Mutations in a minibinder designed against a Simiduia acetyltransferase

Target sequence: MTHVSAQLRLLIPSDIDAVMAIETVAHSHPWKRQSMDDSLAGHHRCVGCVVNEELVGFYIASMGGGDAELLDIAIHPSQRGRGLADLLMGDLIQWAEKKAETVFLEVRISNHKAISVYQRHDFIEVGERPNYYPTANGKEHALIMARYLR

Starting binder sequence: RIDDEIKRLSSPEFLLWLAERRFRNLLRRFEENGGRIDDDLREDIQGFLYWVEFSIILGVPRQTDI

In silico complex, binder last:
């Protein structure tokens, strides 16, 4: 059996179709295409995860004022459970360490799998945003999580 | 501690808290640079302004389900 390693690369505006294909299947309330176009063309860090020459995941992060924030992270559902989220989080942290004091994220309070991934990357729960995320029957809180770098 | 400060915030107040925090950090760096805006600080300011547009003005939601 040939093991094919995942590779990370910076995303560029021409990646928009591949990125949106993942975004729309990975999230219940995906970003609008225009928001993703703005990220790919703007001041966000956009990193893709490639397996067998196919984009299968990505993250979008901001840097500013000594803080970084994870804005969007997605793994194609067919590729979940293979440590790809850990690879993307590792890259985010390595990049953020260059200039940030703290990295923030918000996550659905019910998403225990995602929270476990973030805790493995030394994020801790630091607060909540009430009723931030839509659900099928209403809304749920977001947990605010942070990792101190300095 | 950050966790102590955030525990008392509502959803809109977290983004405002974060905006103020980022701005205060930029001001501190400006003062540390002797009142100068070098390329690194300029880039950080541009990132902050873009974050304000993206997060506060346009209100783009965060997507962290993995």
């Amino acid at each position: 059996m040939t093991h094919v390693s995942a590779q990370l690369r910076l995303l560029i505006p021409s990646d928009i179709d591949a990125v949106m294909a993942i975004e729309t299947v990975a999230h219940s309330h995906p970003w609008k295409r225009q928001s993703m176009d703005d990220s790919l063309a703007g001041h966000h860090r956009c990193v893709g995860c490639v397996v067998n020459e196919e984009l299968v995941g990505f993250y979008i992060a901001s840097m500013g004022g000594g803080d970084a924030e994870l804005l969007d992270i997605a793994i194609h559902p067919s590729q979940r459970g293979r440590g790809l989220a850990d690879l993307l989080m590792g890259d985010l942290i390595q990049w953020a360490e260059k200039k940030a004091e703290t990295v923030f994220l918000e996550v659905r309070i019910s998403n225990h799998k995602a929270i476990s991934v973030y805790q493995r990357h030394d994020f801790i729960e630091v607060g909540e945003r009430p009723n931030y995320y839509p659900t099928a029957n209403g809304k749920e809180h977001a947990l605010i999580m942070a990792r101190y770098l300095r | 501690r950050i966790d102590d400060e955030i525990k008392r915030l509502s959803s809109p107040e977290f983004l405002l808290w974060l905006a103020e925090r980022r701005f205060r950090n930029l001001l501190r760096r400006f003062e540390e640079n002797g009142g100068r805006i070098d390329d690194d600080l300029r880039e950080d300011i541009q990132g902050f302004l873009y974050w304000v547009e993206f997060s506060i003005i346009l209100g783009v939601p965060r997507q962290t389900d993995i």

The target was [ribosomal protein bS18]-alanine N-acetyltransferase from Simiduia, possibly a single domain of it. The first two helices of the 66-residue binder lay against strands bearing target F104, V126 and I144, with binder R21 paired with target D67. The third helix met target W31, H43 and E69, and the C-terminal tail ran along target L71 and I73 to reach target Y118.

All structures were predicted, and every binding outcome was computed from them rather than measured. Mutations were made in the working design, meaning the best design so far. Residues belong to the binder unless marked as the target's.

When V60T was introduced into the starting design, predicted binding was essentially unchanged. This tail valine had rested against target W31 and S35. Threonine, similar in shape but more polar, kept the tryptophan contact, which appeared sufficient. The mutation was not retained.

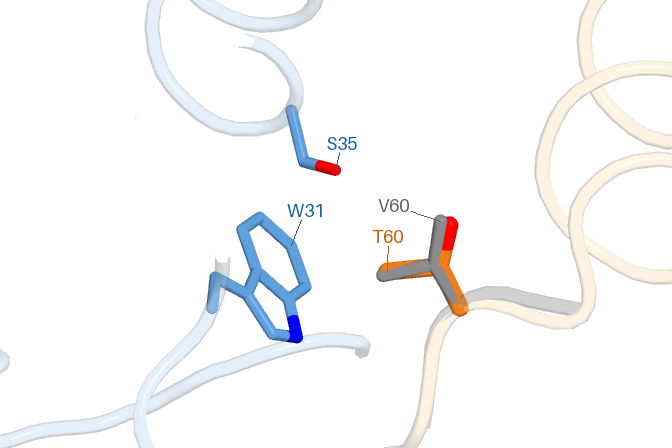
V60T beside target W31 and S35, with the old side chain in gray, the new one in orange and target residues in blue. Throughout, dashed lines are the polar contacts of just the one model drawn; only those that persist from model to model count as bonds in the text.

The computed affinity of the R28E/P61I mutant seemed about the same as that of the working design, which stayed in place. R28, in helix 2, had only grazed target E101, and glutamate found no steady partner. In the tail, I61 kept the backbone hydrogen bond to target W31 but leaned on target Y132 and Y133 instead of the tryptophan.

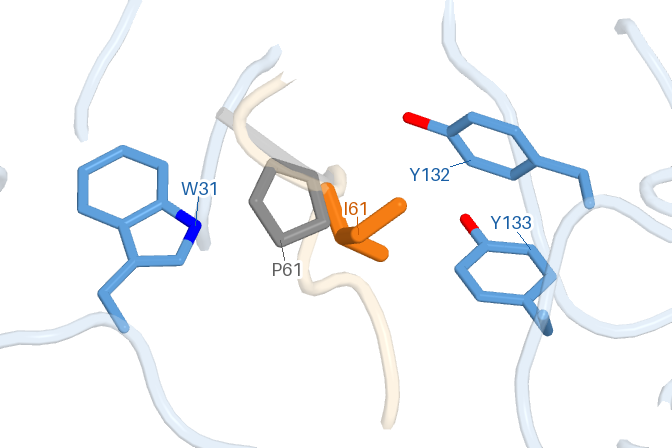
P61I with target W31, Y132 and Y133.

Next to the working design, the D44A/Q46E mutant was predicted to bind about equally well, and it was set aside. In helix 3, alanine gave up the hydrogen bond from D44 to the backbone of target G65, while E46 largely withdrew from target H43. New contacts elsewhere, including a hydrogen bond from Y50 to the backbone of target S39, may have compensated.

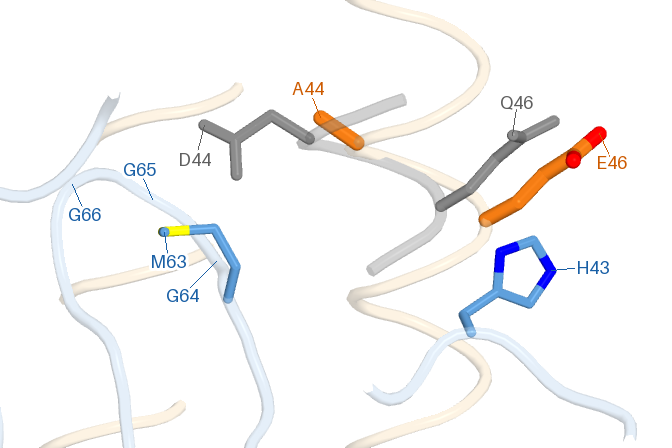
D44A and Q46E with target H43, M63, G64, G65 and G66.

The L15V/D65A mutant's modelled engagement with the target faded, and it was discarded. Shortening L15 in helix 2 removed most of its contact with target R129. In the tail, alanine could form neither the salt bridge of D65 with target R108 nor its hydrogen bond to target N111. Loss of the carboxylate was a plausible cause, although neither mutation was tested alone.

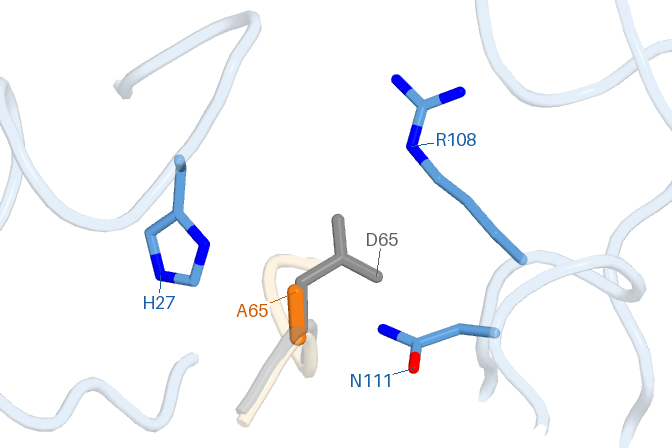
D65A with target H27, R108 and N111.

The predicted interaction of the I2W/N25K mutant roughly kept the strength of the working design, and neither mutation was adopted. In helix 1, tryptophan covered target F104 and Y148 as isoleucine had. In helix 2, K25 traded a hydrogen bond to the backbone of target G65 for salt bridges with target D67 and E101. The cost of desolvating and ordering a flexible lysine may have offset these.

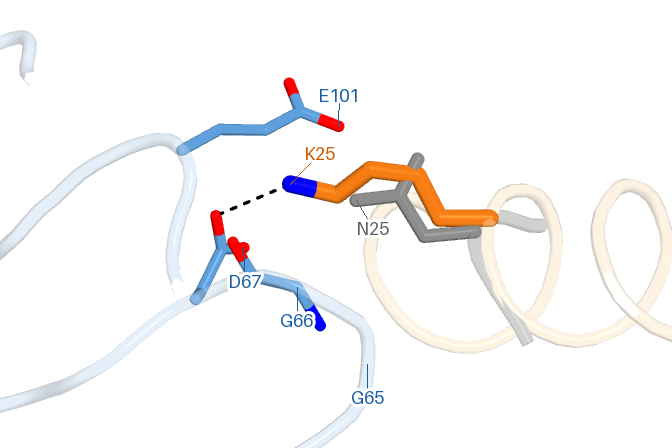
N25K with target G65, G66, D67 and E101.

When Y50D was introduced, predicted binding improved, and this mutant became the working design. The helix 3 tyrosine had lain against target H43 and H44 and hydrogen-bonded to the backbone of target D38. Aspartate instead hydrogen-bonded to target H43, suggesting that a short acceptor suited this histidine better than a bulky ring. Salt bridges also appeared from R22 to target E69 and from D40 to target K99, while that from R62 to target E106 disappeared, so the benefit may have been partly indirect.

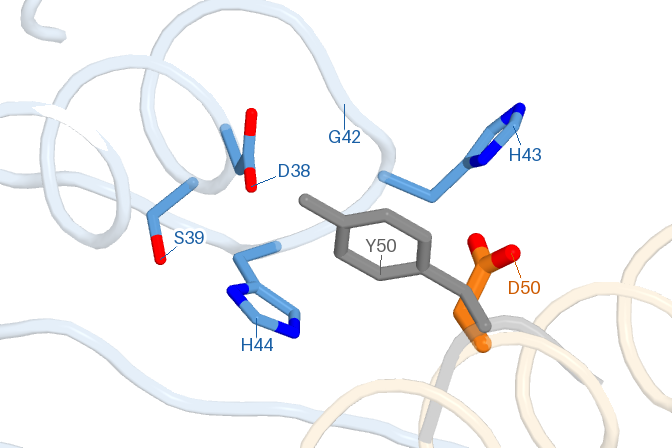
Y50D with target D38, S39, H43 and H44.

The computed affinity of the F14L/R21N mutant was lower than that of the working design, and these helix 2 mutations were dropped. Leucine preserved the contacts of F14 with target R129 and I144. Asparagine, shorter than arginine and uncharged, lost the salt bridge to target D67 and the hydrogen bond to target T102. This pointed to position 21 without excluding a cost at position 14.

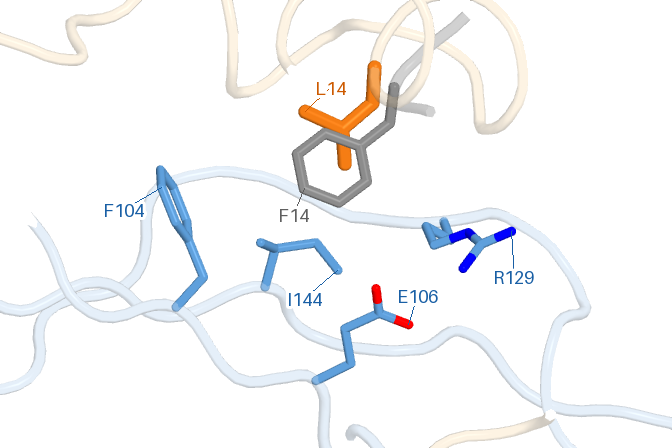
F14L with target F104, E106, R129 and I144.

Compared with the working design, the I6M/F48H mutant was expected to bind about as well, and it was not kept. Methionine in helix 1 maintained contact with target V126 and also reached target I144. Position 48 in helix 3 only skimmed the region around target G64 with either ring, perhaps leaving its chemistry little influence.

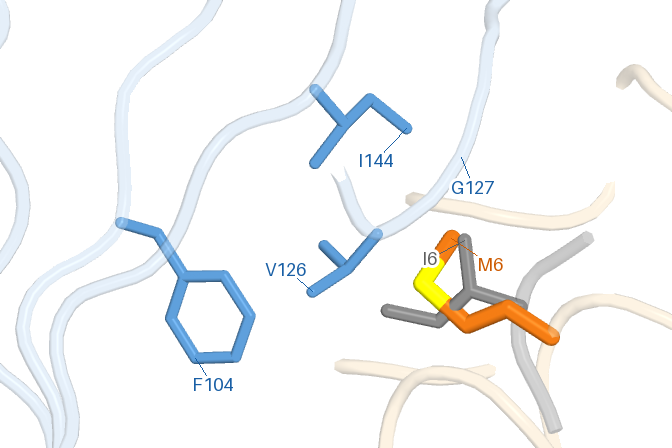
I6M with target F104, V126, G127 and I144.

The Q63E mutant's predicted engagement remained steady, and glutamine was retained. Glutamate lost contact with target W31 and D72 and the hydrogen bond to the backbone of target H29. Its main chain still paired with those of target L71 and I73, suggesting that this part of the tail relied substantially on backbone hydrogen bonds.

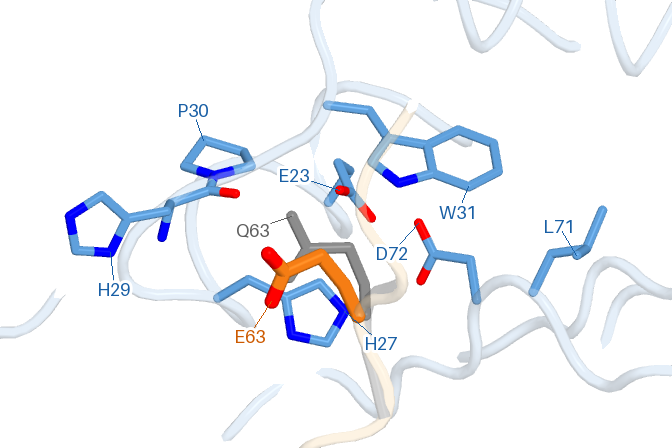
Q63E with target H27, H29, W31, L71 and D72.

The modelled interaction of the R28H mutant held about the strength of the working design and did not replace it. By this stage R28 formed a salt bridge with target E101, whereas histidine made no lasting contact. That ion pair therefore appeared dispensable, consistent with the earlier tolerance of glutamate here.

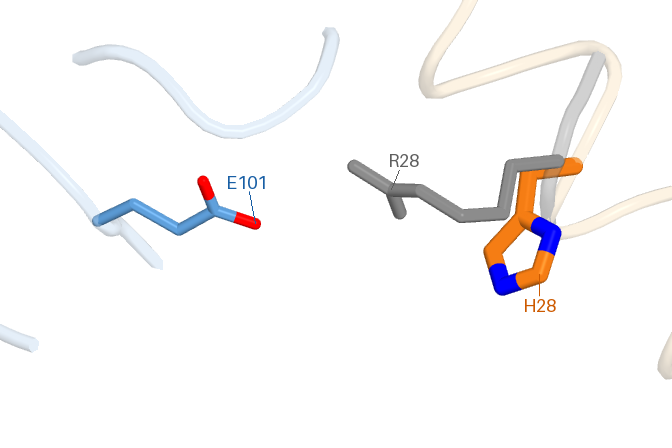
R28H with target E101.

Introducing S11Q left predicted binding essentially unchanged, so serine stayed. At the start of helix 2, S11 had hydrogen-bonded to target R129, while the longer glutamine merely brushed target P130. The hydrogen bond seemed to add little, possibly because water could replace it.

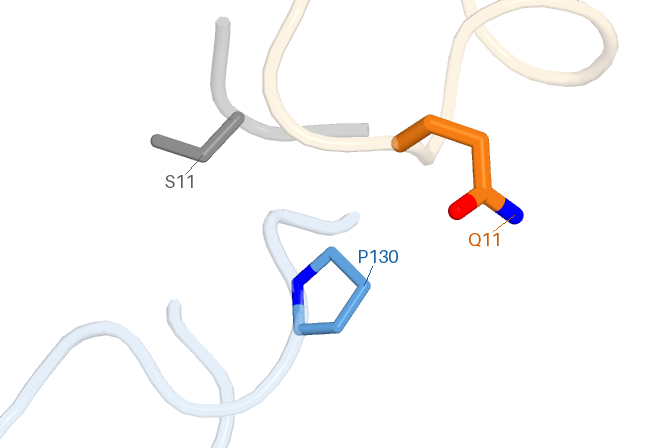
S11Q near target P130, with the old binder superimposed on the new pose.

The P61M mutant's computed affinity seemed to match that of the working design, and proline was kept. Like isoleucine before it, methionine preserved the backbone hydrogen bond to target W31 and moved its side-chain contacts to target Y132 and Y133, also reaching target P134. The position apparently accepted several nonpolar shapes.

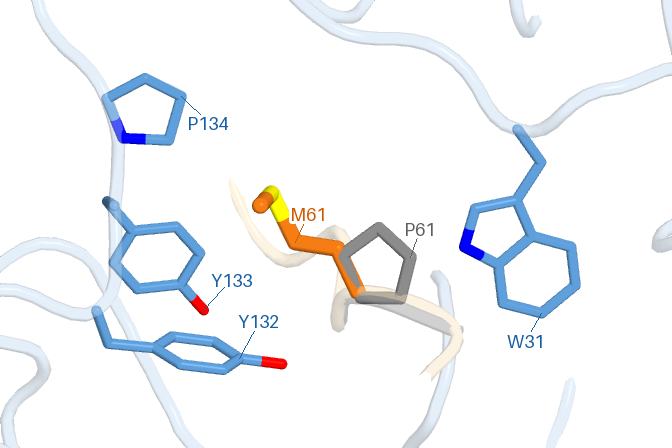
P61M with target W31, Y132, Y133 and P134.

Next to the working design, the P61W/T64F mutant was predicted to bind far worse and was rejected. W61 made the same contacts as the tolerated methionine. T64 had sat among target L70, V107 and Y118, hydrogen-bonding to the backbone of target E106 and, through its own backbone, to target Y118. Phenylalanine added nonpolar contacts but lost those bonds, and neighboring D65 lost its salt bridge to target R108. A large ring probably displaced the tail from a site suited to a small polar residue, although the bulk of W61 may have contributed.

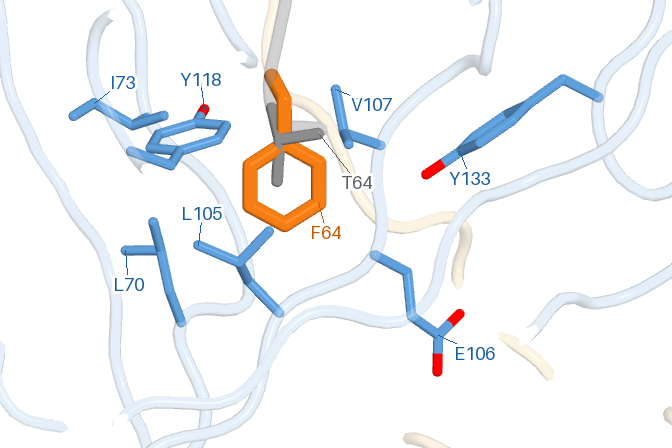
T64F with target L70, I73, L105, E106, V107 and Y118.

The R21A/N25D mutant's modelled engagement weakened, and it was not carried forward. Alanine removed the bonds from R21 to target D67 and T102. D25 still touched target G65 but no longer hydrogen-bonded to its backbone. Removing a positive charge and adding a negative one near target D67 and E101 was likely unfavorable. Both mutants lacking R21 had thus fared worse, though each carried another mutation.

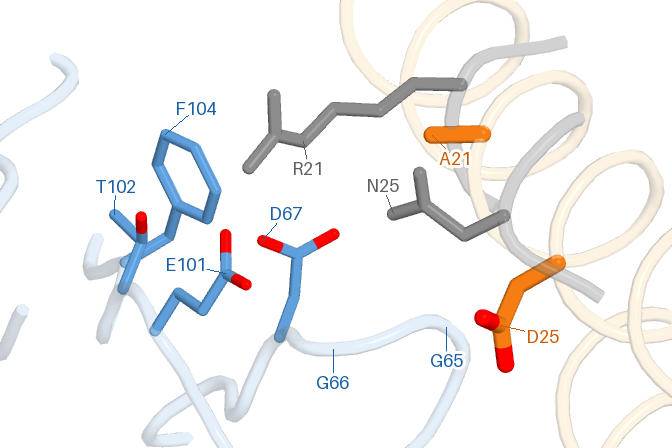
R21A and N25D with target G65, D67, E101, T102 and F104.

The predicted interaction of the D50Y/Q63K mutant lost strength against the working design, which was retained. Restoring tyrosine removed the hydrogen bond to target H43, while K63 kept the contacts of glutamine, including the main-chain pairing. Reversal of the earlier gain at position 50 was the simplest explanation, but lysine may also have disturbed the tail, where R62 lost its backbone hydrogen bond to target Y133.

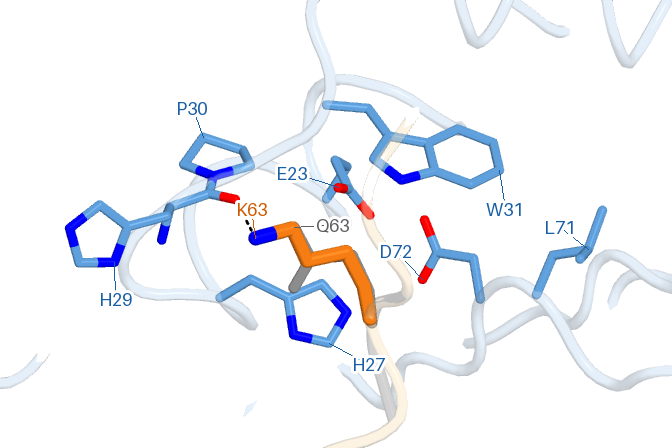
Q63K with target H27, H29, W31, L71 and D72.

When L18Y and L58K were introduced together, predicted binding improved, and both entered the working design. In helix 2, tyrosine kept the contact of leucine with target F104 and extended to target D67, a mixed surface plausibly suited to a ring with a polar tip. In helix 3, L58 had scarcely reached target D38, whereas lysine formed a salt bridge with it. Either or both could have supplied the gain.

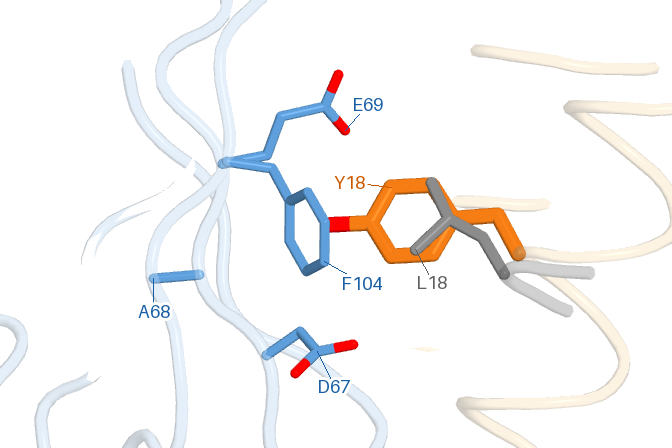
L18Y with target D67, A68, E69 and F104.

The computed affinity of the D3A/R8G mutant was higher than that of the working design, and both mutations were kept. In helix 1, alanine lay against target V126 as aspartate had, while glycine in the following loop gave up the salt bridge from R8 to target E128. These contacts did not explain the gain. Removing a charge beside valine or freeing the loop may have helped.

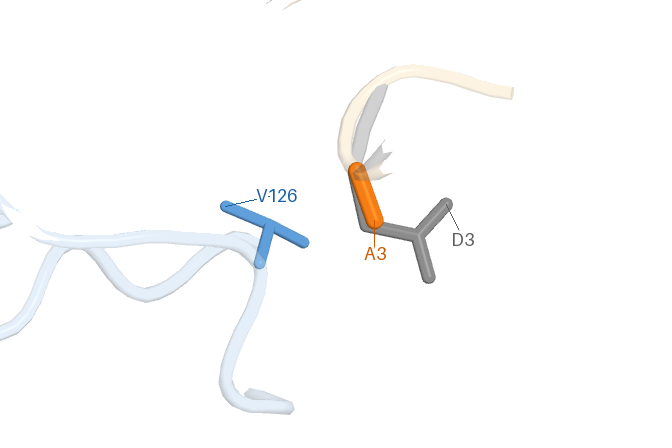
D3A with target V126.

The best design overall carried D3A, R8G, L18Y, Y50D and L58K. It was predicted to bind far better than the starting design, and its interface was modelled with confidence.

Final binder sequence: RIADEIKGLSSPEFLLWYAERRFRNLLRRFEENGGRIDDDLREDIQGFLDWVEFSIIKGVPRQTDI

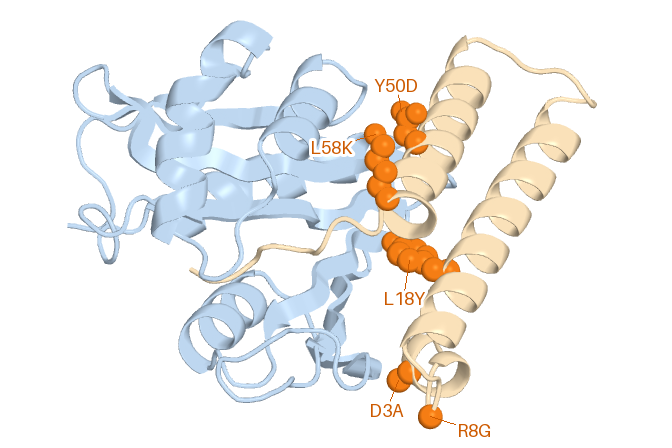
The final complex, with the target in pale blue, the binder in pale orange and side chains that differ from the start as orange spheres.

Overall, the predictions favored a closely fitted tail, with main-chain pairing at position 63, a small hydrogen-bonding residue at 64 and a carboxylate at 65 facing target R108. On the helices, they favored arginine at 21 facing target D67, aspartate at 50 beside target H43, tyrosine at 18 on target F104 together with lysine at 58 near target D38, and alanine at 3 together with glycine in the loop at 8. Of these side-chain preferences, only that at position 50 was isolated by a single mutation. W17, F54 and I66 supplied nonpolar contacts, and R22, W51 and R62 bonded to target E69, but none was varied.

Positions 2, 6, 11, 28, 48 and 60 tolerated the substitutions tried, as position 61 did isoleucine and methionine, and extra contacts alone did not ensure a predicted gain. The predictions disfavored mutants that placed large aromatic rings at both 61 and 64, removed the charge of R21 or D65, or returned tyrosine to position 50.